# A nanobody against an IS200/IS605 family transposase

The surface covered by this nanobody was a patch of β-strands on an IS200/IS605 family transposase from Bacillota, bordered by loops and a helix. It offered valines and aromatic rings in the middle and basic side chains along one edge. Both the structures and the effects of substitutions described here were computed, not measured by experiment.

Target sequence: MDGYKKNSHAVYDIKYHVVWVTKYRYKVLYGQIAISTKELIRQGCEAKGTTILQGSVGKEHIYLLLSCPPSLAPSKILQYLKERSSRLLQDQFPELKKKYWGQHLWAKGYFCASVGRVDEETIRNYIAKQSSEEKNETFRIEE

Starting nanobody: QVQLVESGGGLVQPGRSLRLSCAASGYTVSINIMAWYRQAPGKQRELVASIFNDGSLEYADSVKGRFTISRDNGKNTVYLQMNSLKPEDTAVYYCNVLPDNYWGQGTQVTVSS

In silico complex, binder last:
Amino acid sequence: MDGYKKNSHAVYDIKYHVVWVTKYRYKVLYGQIAISTKELIRQGCEAKGTTILQGSVGKEHIYLLLSCPPSLAPSKILQYLKERSSRLLQDQFPELKKKYWGQHLWAKGYFCASVGRVDEETIRNYIAKQSSEEKNETFRIEE
Amino acid sequence: QVQLVESGGGLVQPGRSLRLSCAASGYTVSINIMAWYRQAPGKQRELVASIFNDGSLEYADSVKGRFTISRDNGKNTVYLQMNSLKPEDTAVYYCNVLPDNYWGQGTQVTVSS
């Protein structure tokens, strides 16, 4: 019942390992900023029909293992997540807006690679180990 | 296993140039985020330049127009061409790779008359 996708055309989600970073690599994603970043990314992924299989909010980067419908390009997901979170975080946290002068929070570039079955477990474990502990959550904040 | 080895540092006079190299093993530079950082004595480590999978670049404001990051996939090497060097560029320069967040040992650049 749960977790089974029924599709008469045998359409499967595609898994991606995605990384992006704060502009200038400033270590700004801590405390309440990190908590809000995590929630905004979770909400954005849900809104676009994607699933975070594993994720980590670092002080200057975001690591995700995403499951995406094949019709949805990962560049489109990332553009949405980055643009939305940059605006909303700077609206919520004046110290962040001041540090970036109201400009882009995130660097323009990113890393994205599709993930085969052989590599998935390794990537999941790597991302999970970026956090020292979390309750039963797959999307965590690094210490 | 990943190894990053920086080279090309040295003592130079202001206004001169250096080219730093970061030789990588265990990665292809075209599929990773590669960056140069620097750390001056008594200062925090700071980003100098990044090169991303899609070929986009990012530079710190203090080095724009003077420094150029590039890569040679045939040699698994990322470069930092440093022109018009100033005393304030004096630092240990480090190469970094994401997603795995490995660091090299660093190479010293000293700009002094």
């Amino acid at each position: 019942m749960d977790g089974y996708k029924k599709n008469s055309h045998a359409v499967y989600d595609i898994k991606y390992h995605v990384v992006w970073v704060t502009k200038y690599r400033y270590k700004v994603l801590y405390g309440q900023i990190a908590i809000s970043t995590k929630e905004l990314i979770r909400q954005g992924c849900e809104a676009k029909g994607t699933t975070i299989l594993q994720g980590s909010v670092g002080k200057e980067h975001i690591y995700l293992l995403l499951s995406c419908p094949p019709s949805l390009a990962p560049s489109k997901i990332l553009q949405y997540l980055k643009e939305r979170s940059s605006r909303l975080l700077q609206d919520q946290f004046p110290e962040l807006k001041k540090k970036y002068w109201g400009q882009h929070l995130w660097a323009k570039g990113y890393f994205c690679a599709s993930v085969g079955r052989v590599d998935e477990e390794t990537i999941r474990n790597y991302i999970a180990k970026q956090s020292s502990e979390e309750k039963n959550e797959t999307f965590r904040i690094e210490e | 296993q990943v190894q990053l080895v920086e080279s090309g540092g040295g003592l130079v006079q202001p206004g001169r140039s250096l080219r730093l190299s970061c030789a990588a093993s265990g990665y292809t530079v075209s599929i990773n985020i590669m960056a140069w950082y620097r750390q001056a004595p008594g200062k925090q480590r700071e980003l100098v330049a990044s090169i991303f999978n899609d070929g986009s670049l990012e530079y710190a404001d203090s080095v724009k127009g003077r420094f150029t990051i590039s890569r040679d996939n045939g040699k698994n090497t990322v470069y930092l061409q440093m022109n018009s060097l100033k005393p304030e560029d004096t630092a240990v320069y480090y190469c970094n790779v994401l997603p795995d967040n490995y660091w090299g040992q660093g190479t010293q650049v000293t700009v002094s008359s």

Residues are numbered sequentially along each chain, not by an antibody scheme. At the start, binder I33, F52 and N53 lay over the target's V19, V21 and the stretch from A107 to F111. Binder Y37, L47 and E58 met the target's K23–R25 loop, while CDR3 reached toward H17, Y63 and the helix carrying Y126. Each variant was compared with the baseline, the best design up to that point.

## CDR1 and CDR2 beside target F111

The first substitution, I31K, replaced a CDR1 isoleucine that only grazed target F111. The calculation favored it, and it entered the baseline. The lysine made the same marginal contact, so the interface does not explain the gain, although a charged side chain may suit so peripheral a position.

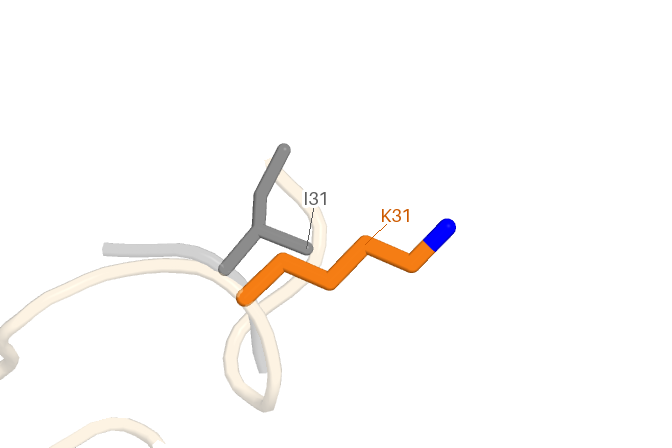
Binder I31K, with the old side chain in gray and the new in orange; target residues, blue in these close-ups, are too distant to be drawn here. The close-ups each come from a single predicted structure, whose polar contacts are dashed; some don't hold up in repeat predictions, and the text doesn't count them.

N53Y in CDR2 came together with L98N in CDR3. N53 had rested against target F111, and L98 had brushed V21, R25, Y63 and F111. The pair was strongly disfavored, and no reliable complex was predicted. A bulky ring at 53 or a polar amide near hydrophobic surface could each have been responsible.

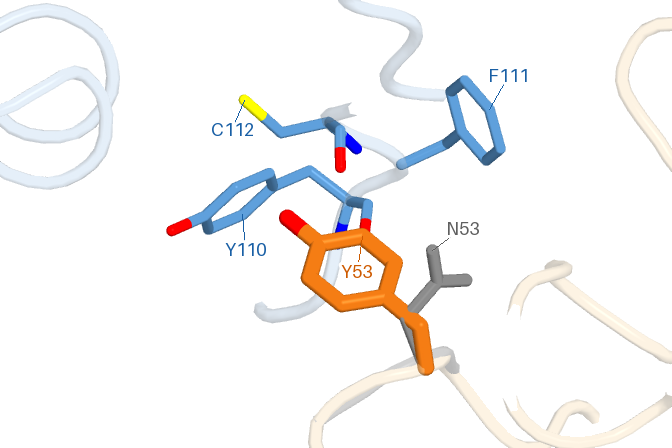
Binder N53Y, overlaid on the baseline pose, with target Y110, F111 and C112.

N53I changed only the asparagine lying against target F111. It too was heavily disfavored, leaving the binder without a dependable placement. Added hydrophobicity was evidently not enough here, and a β-branched side chain may have fitted the loop poorly.

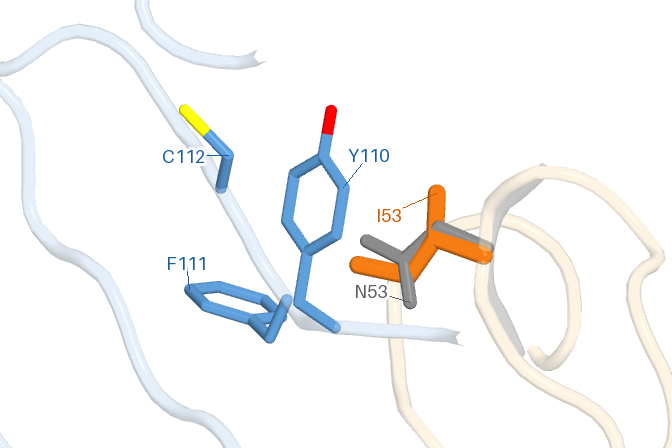
Binder N53I, overlaid on the baseline pose, beside target Y110, F111 and C112.

F52M exchanged the CDR2 ring that covered target V21, A107, G109 and Y110 for a flexible thioether. The calculation went sharply against it and gave no convincing pose. In this baseline, a flat ring may have been needed to cover the shallow surface around the alanine and glycine.

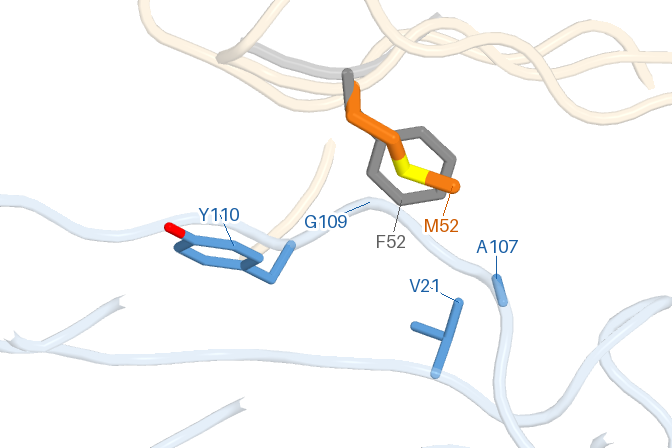
Binder F52M, overlaid on the baseline pose, with target V21, A107, G109 and Y110.

## The basic loop and the surface under CDR3

E58Q and D100G removed two acidic side chains from the binder. E58 in CDR2 had lain against target K23, and D100 in CDR3 had just reached Y126. This variant was strongly disfavored and could not be placed with confidence. Lost charge attraction near K23 or a loosened CDR3 might explain it, but the effects were not separable.

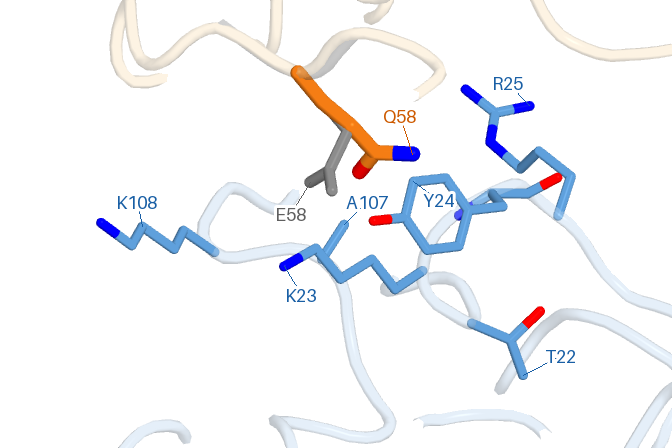
Binder E58Q, overlaid on the baseline pose, near target K23, Y24, R25 and their neighbors.

P99Q altered a CDR3 proline that sat on target H17, V19 and F111, its backbone hydrogen-bonded to Y63 and Y126. Glutamine was disfavored by a wide margin, with no trustworthy complex. Proline probably supplied both a compact nonpolar surface and a restrained backbone, and glutamine offers neither.

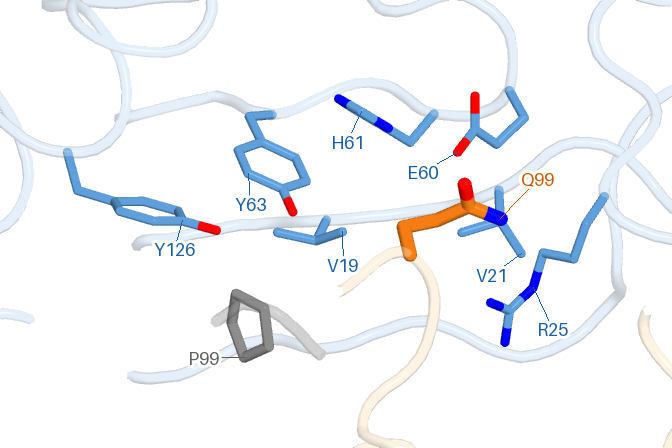
Binder P99Q, overlaid on the baseline pose, among target residues including V19, Y63 and Y126.

N32Y in CDR1 was paired with D100P, at positions that had made only glancing contact with target F111 and Y126, respectively. The calculation favored the pair, and both were carried forward. Y32 now leaned on F111, while P100 lay against Y126 and hydrogen-bonded to it through the backbone. Binder L98 also gained contact with V19. In exchange, the binder lost hydrogen bonds from S50 to R25 and from the P99 backbone to Y63, along with the packing of N53 on F111. Better coverage of the target's rings and a stiffer CDR3 are plausible reasons, though neither substitution can be credited alone.

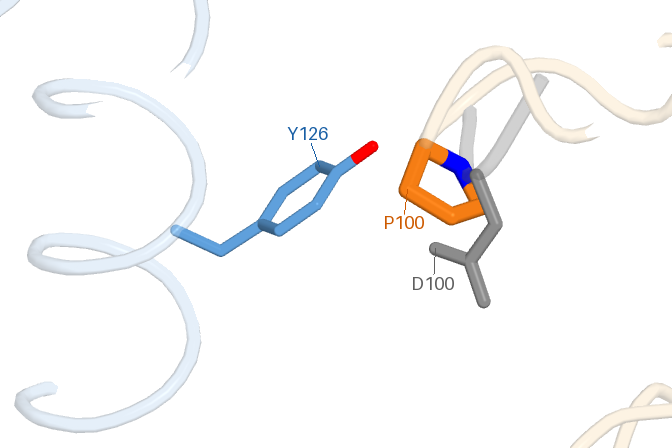
Binder D100P beside target Y126.

E58F was then combined with L98N. In the new baseline, binder E58 touched target K23 and Y24 and hydrogen-bonded to the Y24 backbone, while L98 sat against V19 and H61. The combination was strongly disfavored and yielded no reliable pose. Phenylalanine cannot make that side-chain hydrogen bond, and asparagine is a poor partner for valine. L98N had now appeared in two heavily disfavored pairs, which cast suspicion on it without isolating it.

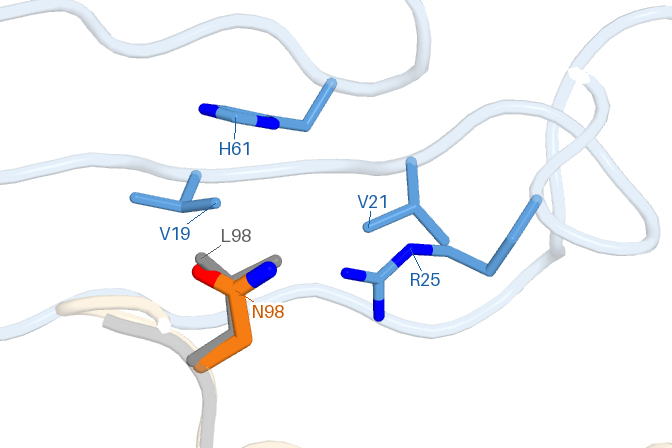
Binder L98N, overlaid on the baseline pose, with target V19, V21, R25 and H61.

## The face around target Y110

I33W enlarged the CDR1 side chain resting on target Y110 and F111. The calculation disfavored it heavily. The indole kept those partners and reached W20 and V21, while binder F52 gained Y110, and N53 regained F111 and hydrogen-bonded to the C112 backbone. However, F52 left V21, and framework L47 came away from Y24 and R25. The large ring seems to have shifted the binder, buying local contact at the expense of the basic loop.

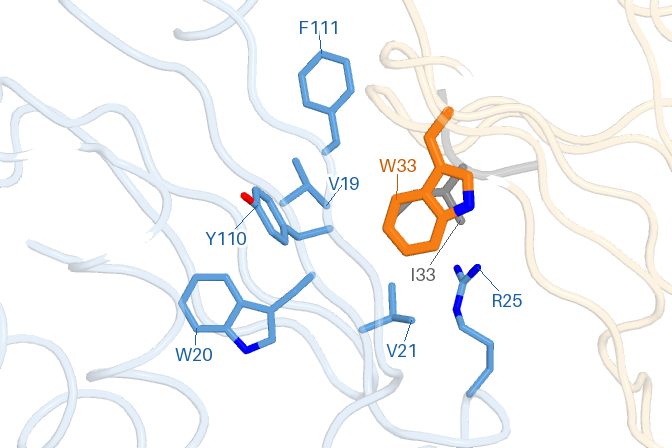
Binder I33W among target V19, W20, V21, R25, Y110 and F111.

N53P replaced a CDR2 asparagine that by now only skimmed target Y110. Proline was favored and joined the baseline. Its ring settled against Y110, a common pairing between proline and an aromatic side chain. Since isoleucine had been disfavored here, albeit in an earlier baseline, the benefit probably came from compact shape or backbone restraint more than from hydrophobicity.

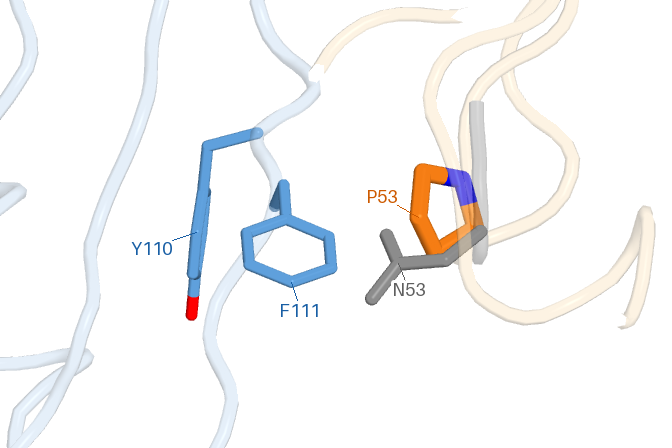
Binder N53P with target Y110 and F111.

F52M returned alongside D54Q. Binder F52 had covered target V21, A107 and G109, and D54 had lightly touched K108 and G109. The calculation was essentially indifferent, so the baseline stayed. M52 lay along K108, G109 and Y110, and Q54 met Y110 and hydrogen-bonded to its backbone. Binder S56 also bonded to the K108 backbone, while I33 traded Y110 for V19. These new bonds may have offset the missing ring, but the baseline had also changed since F52M was tried alone, so the tolerance cannot be assigned to D54Q.

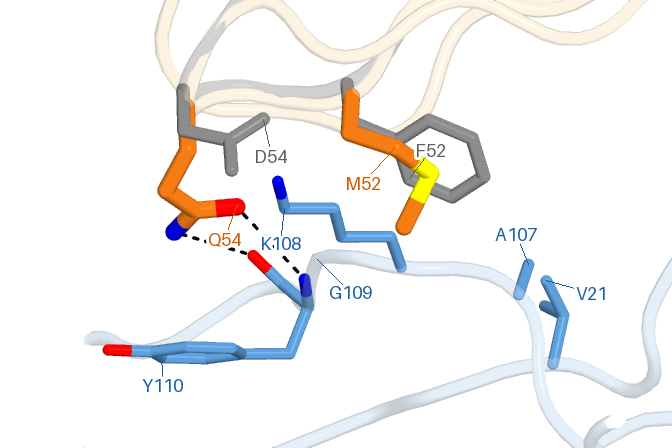
Binder F52M and D54Q with target V21 and A107 through Y110.

## CDR3 and the flanking CDR1 and CDR2 contacts

P99T and P100F replaced the adjacent CDR3 prolines. P99 had sat on target H17, V19 and F111, and P100 had packed against Y126 with a backbone hydrogen bond to it. This variant was strongly disfavored. T99 retained only F111, while F100 reached H17 and kept the bond to Y126. Binder I33 and L98 gained contacts on the strands, but Y37 lost its packing on R25, and L47 and E58 lost theirs on Y24. A reshaped CDR3 may have tilted the binder away from that loop.

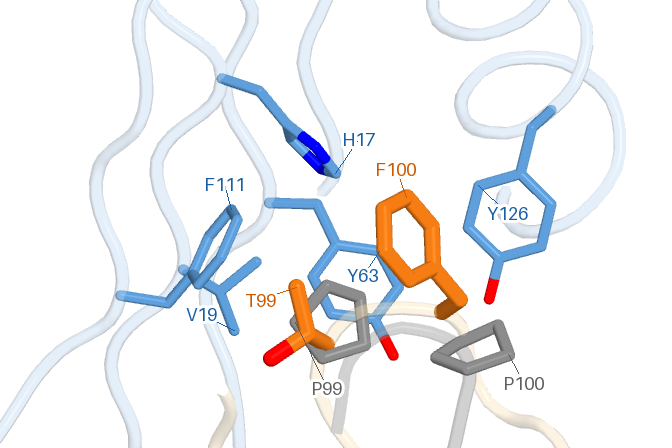
Binder P99T and P100F with target H17, V19, Y63, F111 and Y126.

D54Y put an aromatic ring in place of the CDR2 aspartate at the fringe of target K108 and G109. It was neither favored nor disfavored, and was not retained. Y54 packed against Y110 while binder P53 lost that contact, so one partner apparently just displaced another.

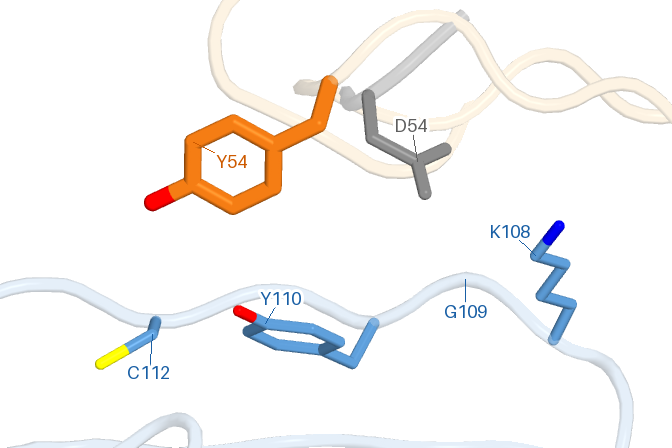
Binder D54Y near target K108, G109, Y110 and C112.

P99L offered a larger nonpolar side chain where proline met target H17, V19 and F111. The calculation came down firmly against it. Leucine touched F111 and Y126 but left H17 and V19. Binder P53 moved from Y110 to F111, E58 lost its packing on Y24, and L98 came off Y63. Hydrophobic character alone apparently could not reproduce the proline's fit.

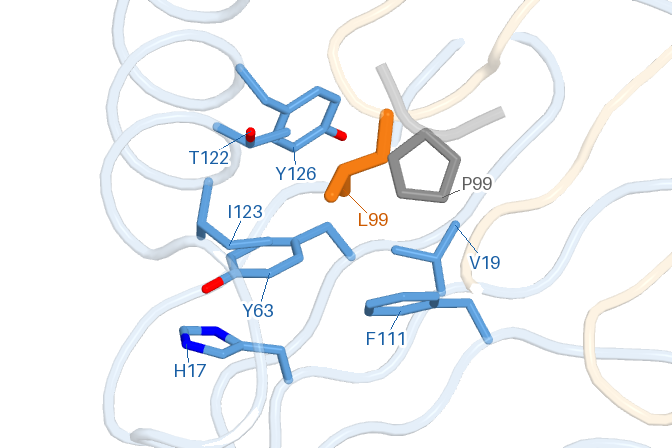
Binder P99L among target residues including H17, V19, F111 and Y126.

I33D introduced a carboxylate where the CDR1 isoleucine lay on target Y110 and F111. It was strongly disfavored, and no credible complex emerged. Burying a charge against these rings would probably be costly. Taken with I33W, this suggested that the position needed moderate size as well as nonpolar character.

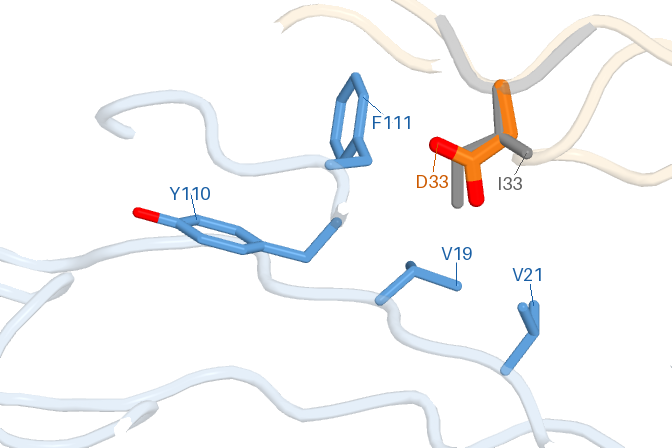
Binder I33D, overlaid on the baseline pose, with target V19, V21, Y110 and F111.

P99N placed a short amide at the proline's site on target H17, V19 and F111. Again the variant was disfavored by a large margin. N99 kept only V19. The backbones of binder L98 and N101 formed hydrogen bonds to Y63 and Y126, respectively, but P100 lost its bond to Y126 and P53 left Y110. As with the other replacements at 99, losing the ring probably let CDR3 rearrange unfavorably.

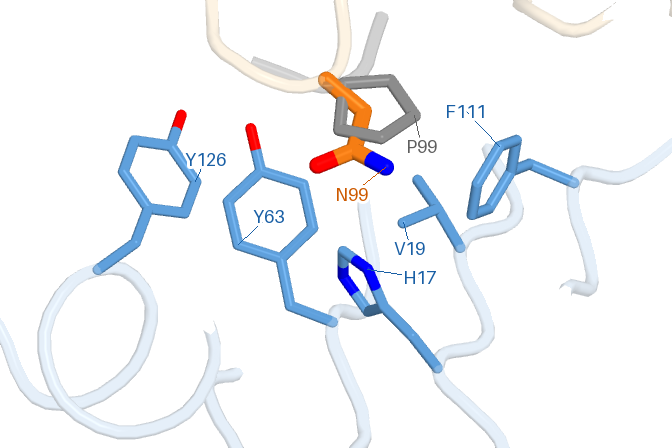
Binder P99N with target H17, V19, Y63, F111 and Y126.

L98V shortened the CDR3 leucine that lay against target V19, H61 and Y63. The calculation registered no real difference, and leucine was kept. Valine only brushed V19, R25 and F111, while binder N96 gained a hydrogen bond to R25, which may have compensated for the looser packing.

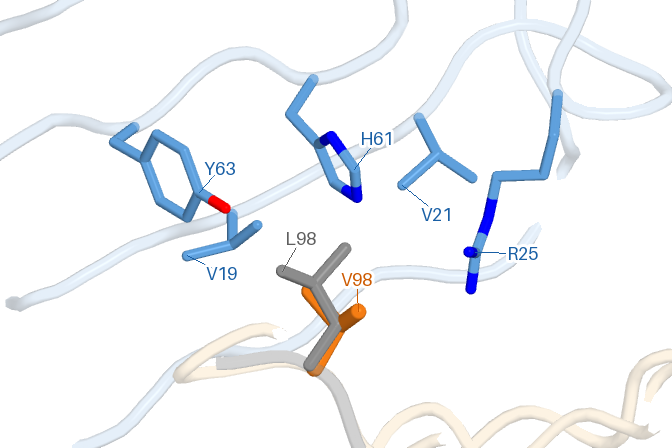
Binder L98V with target V19, V21, R25, H61 and Y63.

## The interface as a whole

The best design carried I31K, N32Y, N53P and D100P. The calculation favored it far above the starting nanobody and modelled its interface with confidence, although whether it binds remains unknown.

Final nanobody: QVQLVESGGGLVQPGRSLRLSCAASGYTVSKYIMAWYRQAPGKQRELVASIFPDGSLEYADSVKGRFTISRDNGKNTVYLQMNSLKPEDTAVYYCNVLPPNYWGQGTQVTVSS

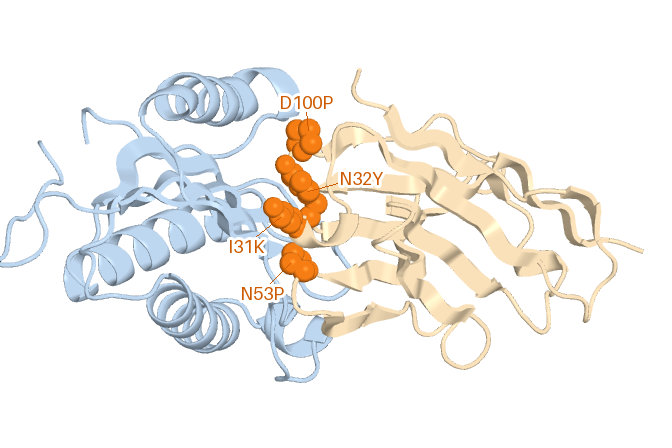
The final complex, with the target in pale blue, the binder in pale orange and the side chains changed from the start as orange spheres.

On this target, the predictions favor compact nonpolar side chains and rings over the central patch. Binder position 99 suits proline against target H17, V19 and F111, and position 33 suits a medium hydrophobe such as isoleucine on Y110 and F111. Proline is preferred at 53, against Y110. Y32 on F111 and P100 on Y126 are supported as a pair. Phenylalanine is the safer choice at 52, over V21, A107 and G109, since methionine was tolerated in only one setting. Position 98 accepts leucine or valine, position 54 allows some freedom, and lysine is favored at the peripheral position 31.

At the target's K23–R25 loop, the predictions favor keeping binder Y37, L47 and E58 in contact, although E58 was only ever changed in pairs and the other two were never substituted. They argue against replacing P99, putting charge or great bulk at 33, or using isoleucine at 53, and more tentatively against asparagine at 98. Extra contact in the center is best avoided when it pulls the binder away from Y24 and R25.